The target is a DUF3806 domain-containing protein from Luteipulveratus.

Target sequence: MTEQDIRIAPVGDHERSVLHEWLDDAHQWGIDLDDLASLERAYEGYFDKVLATDPDDREDPTAVCTMIGLALGEHLVRHSALEWRVVTDPEGTDLALSTPAEDAILYPADPVMDAWSGQQRGWLQAWATELIRGVNEVHR

The site on it is mostly helical, bordered by a few loop residues, and mixes acidic side chains with aromatic and aliphatic ones. The binder is a nanobody (VHH) with three binding loops, CDR1 to CDR3.

Starting binder sequence: DVQLQESGGGLVQAGGSLRLSCAASGSTSSIVSMGWWRQAPGKEREFVARIVLRKLPTLADSVKGRFTISIDSAENTLALQMNRLKPEDTAVYYCFALVYGTYWGQGTQVTVSS

Structure prediction before any mutation:
Amino acid sequence: MTEQDIRIAPVGDHERSVLHEWLDDAHQWGIDLDDLASLERAYEGYFDKVLATDPDDREDPTAVCTMIGLALGEHLVRHSALEWRVVTDPEGTDLALSTPAEDAILYPADPVMDAWSGQQRGWLQAWATELIRGVNEVHR
Amino acid sequence: DVQLQESGGGLVQAGGSLRLSCAASGSTSSIVSMGWWRQAPGKEREFVARIVLRKLPTLADSVKGRFTISIDSAENTLALQMNRLKPEDTAVYYCFALVYGTYWGQGTQVTVSS
Repeated sequence: MTEQDIRIAPVGDHERSVLHEWLDDAHQWGIDLDDLASLERAYEGYFDKVLATDPDDREDPTAVCTMIGLALGEHLVRHSALEWRVVTDPEGTDLALSTPAEDAILYPADPVMDAWSGQQRGWLQAWATELIRGVNEVHR
Repeated sequence: DVQLQESGGGLVQAGGSLRLSCAASGSTSSIVSMGWWRQAPGKEREFVARIVLRKLPTLADSVKGRFTISIDSAENTLALQMNRLKPEDTAVYYCFALVYGTYWGQGTQVTVSS
């Protein structure tokens, strides 16, 4: 896939509605979108719950990791120059974060799913803090 | 895990140039930032430059205008172009990558003679 196959657009009403439904779920899970520690607690609490389950009975984590990723994305938007965008490529259309200049793209569920697949704990606050600092050093 | 391998260090006269490279391998898709820190004998590590999201460079004030940082996304290779080198730039240069924690290379020596 080349850069010529990627299109970035503003978030519309449909995408805002979908995002809000996920963020409502995050609130019900006890996530405070302005508090990275609450995000990390939600991730680690879910990780520990799944780890305590017999490996053969473990649920697919995708929906929960997506919820946490979108909540993390909203935190990043609130605390950095990153903004929500709709990104379309040949594989489909998804919510993502980008800079005002649209010179970088981040799918916020990806770091959560990658950390999950790597069985990582204790990463989320440091990861988000470094990203916020790096983006704001360039764009704020 | 991410593995980092630096290269390109060496001895150079003041005013000269060097290009450091850092090859990243392993689980590189989740790298949020890569960059360089340096450590001179008897000093703490000092930030030199970083790239966030493979696109957003920041350089330390002491090297702005002389150093350039870039990444070749096809090869996951970070480069630091160092121009107008000064004896004060003498240090071991460490590549780093932030993923789920900070990963460091083994370091490459840069010596700038007067």

Residues are numbered sequentially along each chain, not by an antibody scheme. All structures and binding outcomes here are computed, not measured. Each round edits the running best, initially the starting design, which has no reliable predicted placement on the target.

## Round 1

S29D+Y100I puts an acid in CDR1 and swaps a CDR3 aromatic ring for a branched aliphatic side chain. Neither Ser29 nor Tyr100 has assignable contacts. With these edits installed, the binder is predicted to be inferior.

Its placement stays uncertain, so contacts cannot explain the drop. Neither edit is kept.

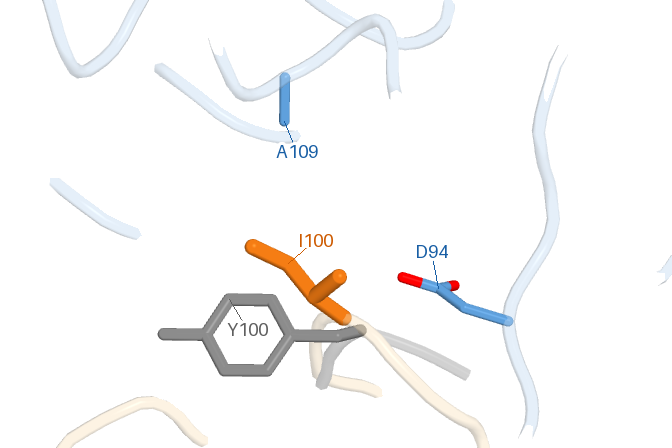
Y100I, with the old binder laid onto the new pose, shows the old side chain in gray, the new in orange, and target Asp94 and Ala109 in blue. Throughout, dashed lines are the polar contacts of just the one model drawn; the discussion ignores those that don't recur across predictions.

## Round 2

S33I+T58R replaces two small hydroxyl residues, Ser33 in CDR1 and Thr58 in CDR2, both without known partners. Against the running best, the pair is predicted to underperform.

The added hydrophobic bulk and positive charge bring no dependable pose, and the starting design stays.

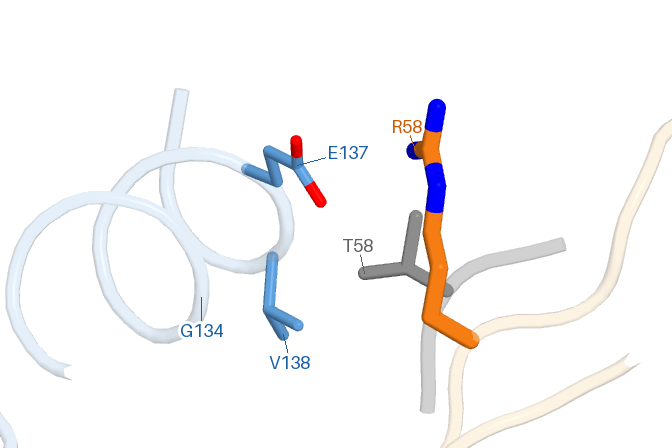
T58R is shown with target Gly134, Glu137 and Val138.

## Round 3

S30G+V52F+V99T removes a side chain in CDR1, adds a ring in CDR2 and adds a hydroxyl in CDR3. What the old residues touch is unresolved. Predicted call: reduces binding.

The variant also lacks a trustworthy pose, and the loss cannot be traced to one edit. All three are dropped.

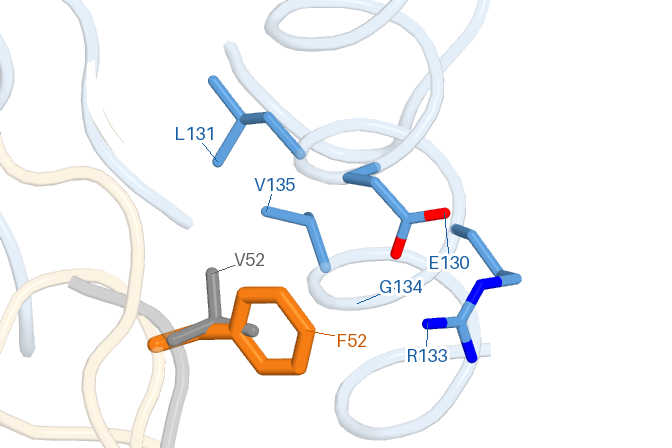
V52F is shown with target Glu130, Leu131, Arg133, Gly134 and Val135.

## Round 4

P57R+Y100R puts arginines in place of Pro57 in CDR2 and Tyr100 in CDR3, neither with established contacts. With both installed, the binder is expected to be weaker.

No clear pose emerges. Extra positive charge at these positions seems insufficient, even against an acidic target, and the edits are discarded.

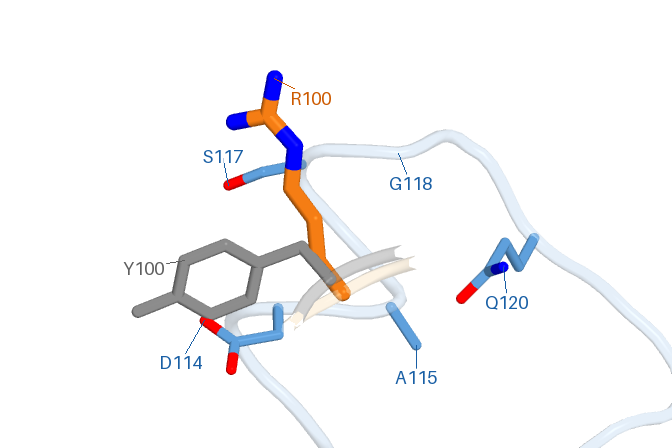
Y100R, with the old binder laid onto the new pose, is shown with target Asp114, Ala115, Ser117, Gly118 and Gln120.

## Round 5

P57L exchanges the rigid CDR2 proline, whose contacts are undefined, for a more flexible hydrophobic residue. In predicted standing, it roughly matches the running best.

Leu57 only grazes target Val138, probably too little contact to matter. Pro57 stays.

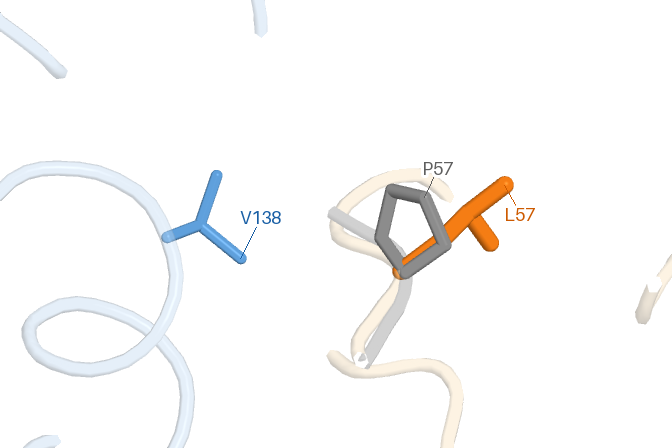
P57L is shown with target Val138.

## Round 6

V52I+T58D+Y100F enlarges Val52 and makes Thr58 acidic in CDR2, and strips the hydroxyl from Tyr100 in CDR3. None of the three has reliable contacts beforehand. Predicted call: does little to binding.

The pose remains unsettled, leaving it unclear whether the edits are neutral or cancel out. They are not carried forward.

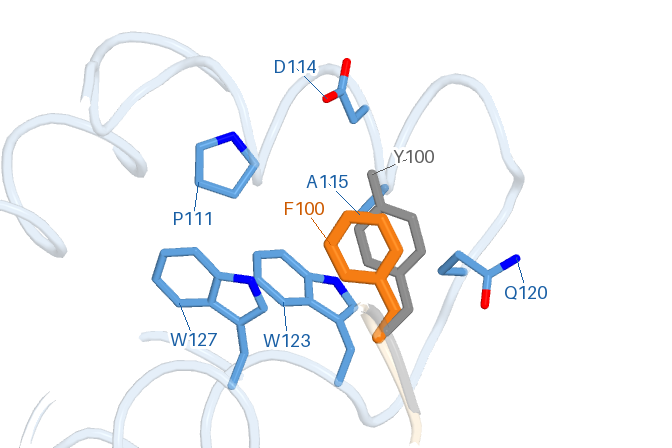
Y100F is shown with target Pro111, Asp114, Ala115, Gln120, Trp123 and Trp127.

## Round 7

L53I moves a side-chain branch closer to the CDR2 backbone, where Leu53 has no assigned partner. With this edit installed, the binder is predicted to be poorer.

The two residues are isomers, so shape or backbone preference presumably matters, but there is no firm pose to show how. Leu53 is retained.

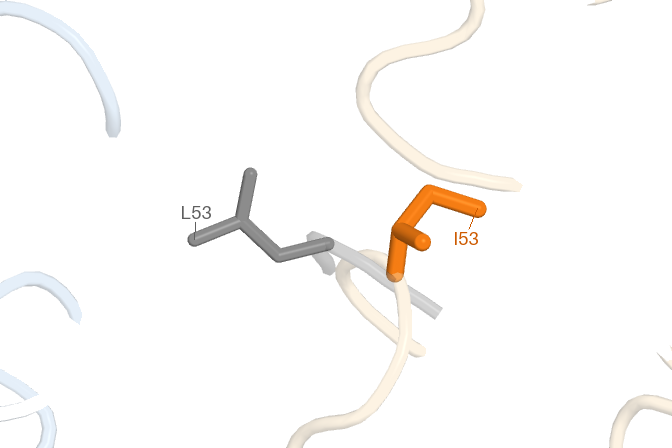
L53I is shown with the old binder laid onto the new pose and no target residue close enough to draw.

## Round 8

S30A+V52P removes a CDR1 hydroxyl and constrains the CDR2 backbone. Ser30 and Val52 cannot be placed against the target with confidence. In prediction, the pair underperforms the running best.

The new placement is also unreliable and offers no explanation. The starting design stands.

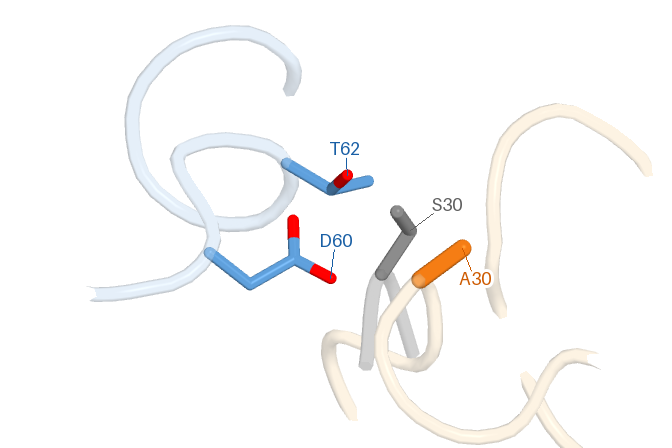
S30A, with the old binder laid onto the new pose, is shown with target Asp60 and Thr62.

## Round 9

L98F+Y100F puts two phenylalanines in CDR3, replacing Leu98 and Tyr100, whose contacts are undetermined. Predicted call: greatly enhances binding.

The binder now has a defined pose. Its Phe98 rests against target Ala126 and Glu130, while Phe100 sits among target Asp114, Ala115, Gln120, Trp123 and Trp127. The rings plausibly anchor the loop by covering nonpolar surface around the tryptophans. Y100F brought no gain alongside other edits in round 6, which points to Phe98 or the pairing. This design becomes the running best.

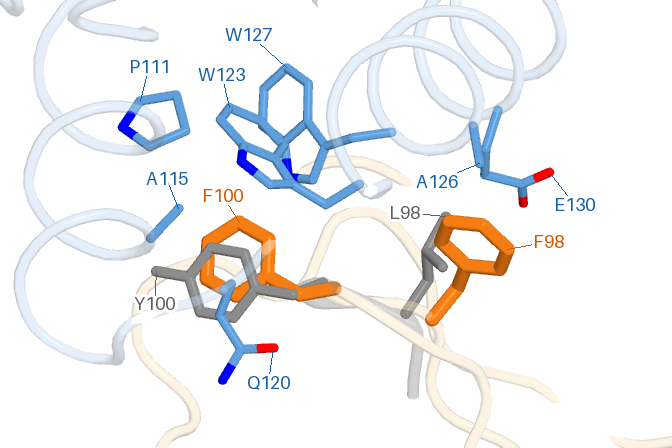
L98F+Y100F is shown with target Pro111, Ala115, Gln120, Trp123, Ala126, Trp127 and Glu130.

## Round 10

V52I+T58D changes CDR2, where Val52 lies against target Gly134 and Thr58 touches and hydrogen-bonds to target Glu137. With both installed, the binder is predicted to be superior.

Ile52 still covers Gly134, whose lack of a side chain may leave room for the extra carbon. Asp58 meets target Val138 but sits near the like charge of Glu137, normally a cost. Shifts elsewhere may compensate: binder Ser30 and Leu56 gain contact with target Pro111 and Ala104, respectively, and binder Arg50 gains a salt bridge to target Glu130, while binder Ser33 loses its hydrogen bond and packing there.

Both edits are carried forward. This design differs from the round 6 variant only by L98F, so Phe98 makes a large predicted difference in this background.

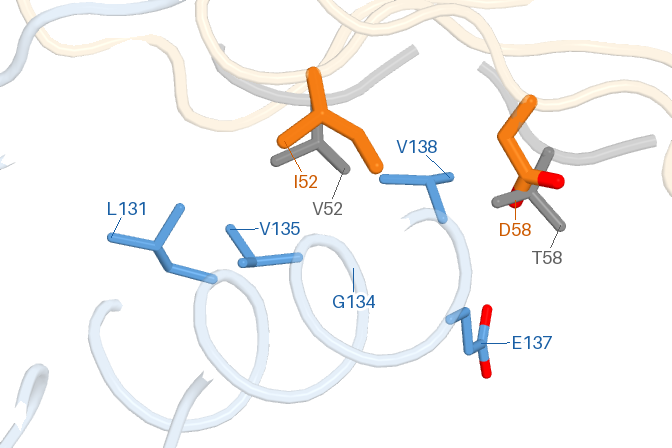
V52I+T58D is shown with target Leu131, Gly134, Val135, Glu137 and Val138.

## Round 11

R50K+P57L alters CDR2, where Arg50 forms salt bridges with target Glu130 and Glu137, and Pro57 brushes target Val138. Set against the running best, the variant is predicted to fall short.

Lys50 bridges only Glu130, and Leu57 remains marginal. Lysine's single amine may span two acids less easily than arginine's broad guanidinium group, though R50K is not tested alone. Neither edit is kept.

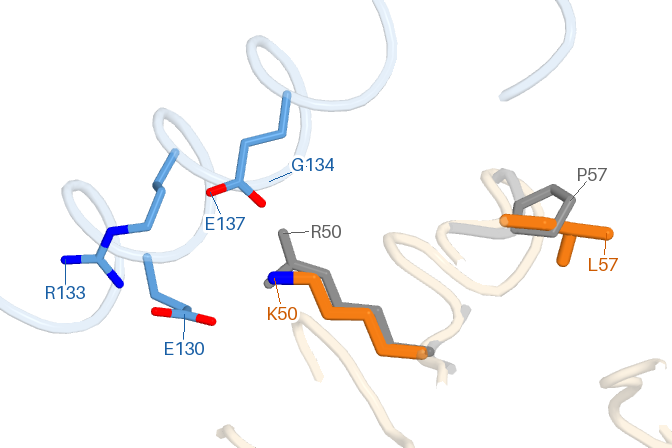
R50K+P57L is shown with target Glu130, Arg133, Gly134 and Glu137.

## Round 12

S30A+R50K changes the same doubly bridged Arg50 along with Ser30 in CDR1. That serine touches target Pro111, hydrogen-bonds to Asp114 and makes a backbone hydrogen bond to Trp127. Predicted call: reduces binding.

Ala30 keeps the Pro111 and Trp127 contacts but has no hydroxyl for Asp114. Lys50 again bridges one target acid, this time Glu137. Either edit could account for the decline, and both are dropped.

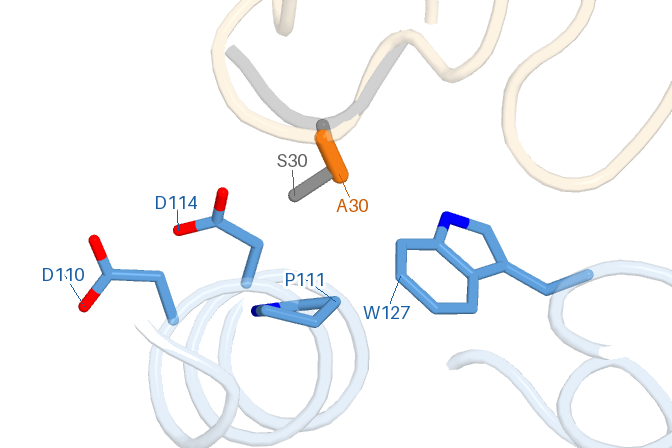
S30A is shown with target Asp110, Pro111, Asp114 and Trp127.

## Round 13

P57V replaces the CDR2 proline that skims target Val138. With valine installed, the binder is predicted to be about equivalent.

Val57 makes the same faint contact, suggesting a position at the rim of the interface. The running best is unchanged.

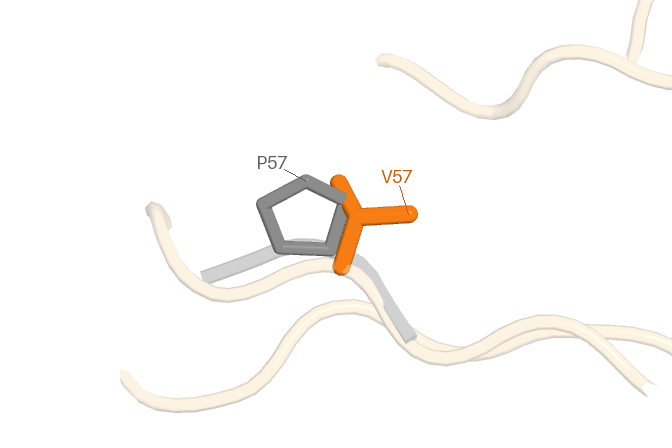
P57V is shown with no target residue close enough to draw.

## Round 14

S33Y+K55V+T102E spans all three loops. Ser33 in CDR1 scarcely reaches target Glu130, Lys55 in CDR2 lies against target Asp103 and Ala104, and Thr102 in CDR3 has no lasting contact. The set is predicted to outperform the running best.

The longer Tyr33 hydrogen-bonds to Glu130, Val55 keeps only Ala104, and Glu102 finds no steady partner. Binder Arg50 loses its bridge to Glu130, and binder Leu56 loses contact with Ala104. Tyrosine's reach and valine's nonpolar fit beside alanine may outweigh these losses, but the contributions cannot be separated. All three edits are carried forward.

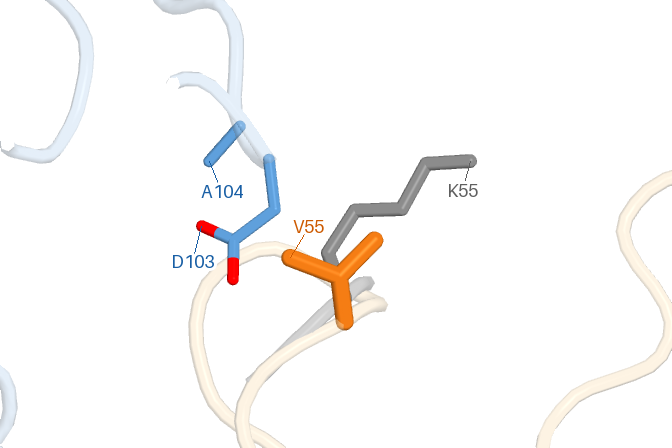
K55V is shown with target Asp103 and Ala104.

## Round 15

P57I puts a branched hydrophobic residue at CDR2 Pro57, still in glancing contact with target Val138. Predicted call: leaves binding about the same.

Like leucine and valine, isoleucine hardly engages Val138, so it probably buries little extra surface. Pro57 stays.

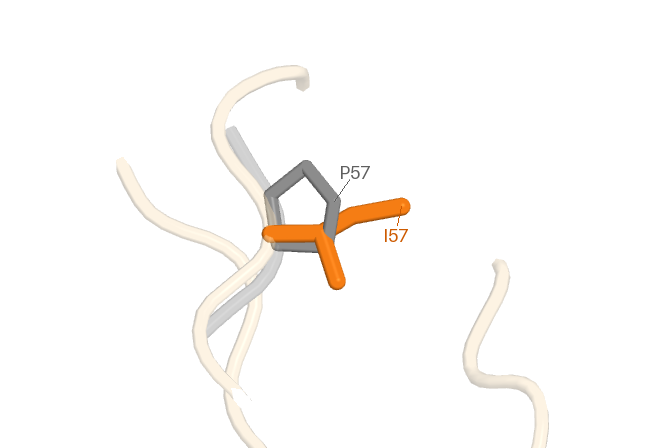
P57I is shown with no target residue close enough to draw.

## Round 16

I31L shifts the side-chain branch of Ile31, a CDR1 residue with no persistent target contact. With leucine installed, the binder is predicted to be superior.

Leu31 has no steady contact either, and binder Arg50 loses its remaining salt bridge, to target Glu137. The contacts do not explain the gain, though an effect on loop shape is possible. The edit is kept.

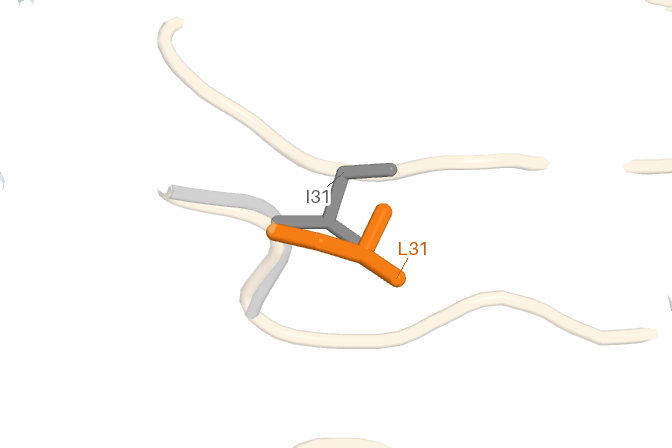
I31L is shown with no target residue close enough to draw.

## Overall best design

The round 16 design is the overall best, carrying I31L+S33Y+V52I+K55V+T58D+L98F+Y100F+T102E. It is predicted to bind far better than the start, and its interface is modelled with confidence.

Final binder sequence: DVQLQESGGGLVQAGGSLRLSCAASGSTSSLVYMGWWRQAPGKEREFVARIILRVLPDLADSVKGRFTISIDSAENTLALQMNRLKPEDTAVYYCFAFVFGEYWGQGTQVTVSS

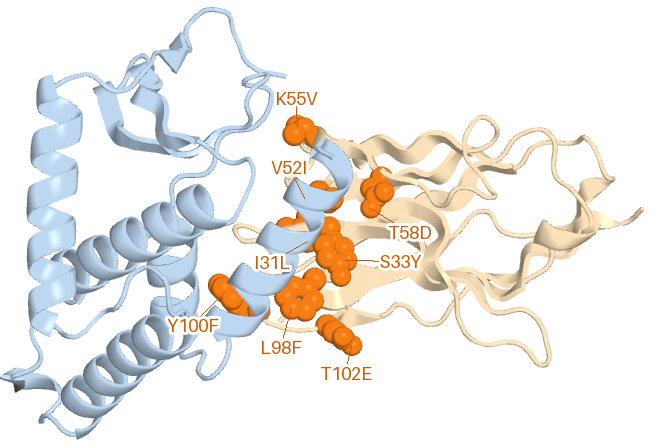
The final complex shows the target in pale blue and the binder in pale orange, with side chains that differ from the start as orange spheres.

## What this target wants

The predictions favor two aromatic rings in CDR3: Phe98 against target Ala126 and Glu130, and Phe100 in the target patch formed by Pro111, Asp114, Ala115, Gln120, Trp123 and Trp127. The largest predicted gain comes with this pair.

In CDR1, they favor hydroxyls that reach the target's acids, Ser30 to Asp114 and Tyr33 to Glu130. Between them, binder Val32 lies against target Trp127, Glu130 and Leu131, and leucine is preferred to isoleucine at position 31 despite making no steady contact.

In CDR2, the favored contacts are mostly aliphatic. Ile52 covers target Gly134, Leu53 meets target Ala104 and Leu131, Val55 also meets Ala104, and Leu56 lies against target Thr99, Val138 and His139. Asp58 is accommodated beside target Val138.

The predictions argue against isoleucine at binder position 53, at least in the starting background, and show no benefit from aliphatic replacements of Pro57. Variants that add arginines, remove the Ser30 hydroxyl or change Arg50 to lysine all fare worse, though always with other edits present. Arg50 ends with neither salt bridge, so the predictions appear to favor fitted nonpolar packing and a few well-placed hydrogen bonds over simply countering the target's negative charge.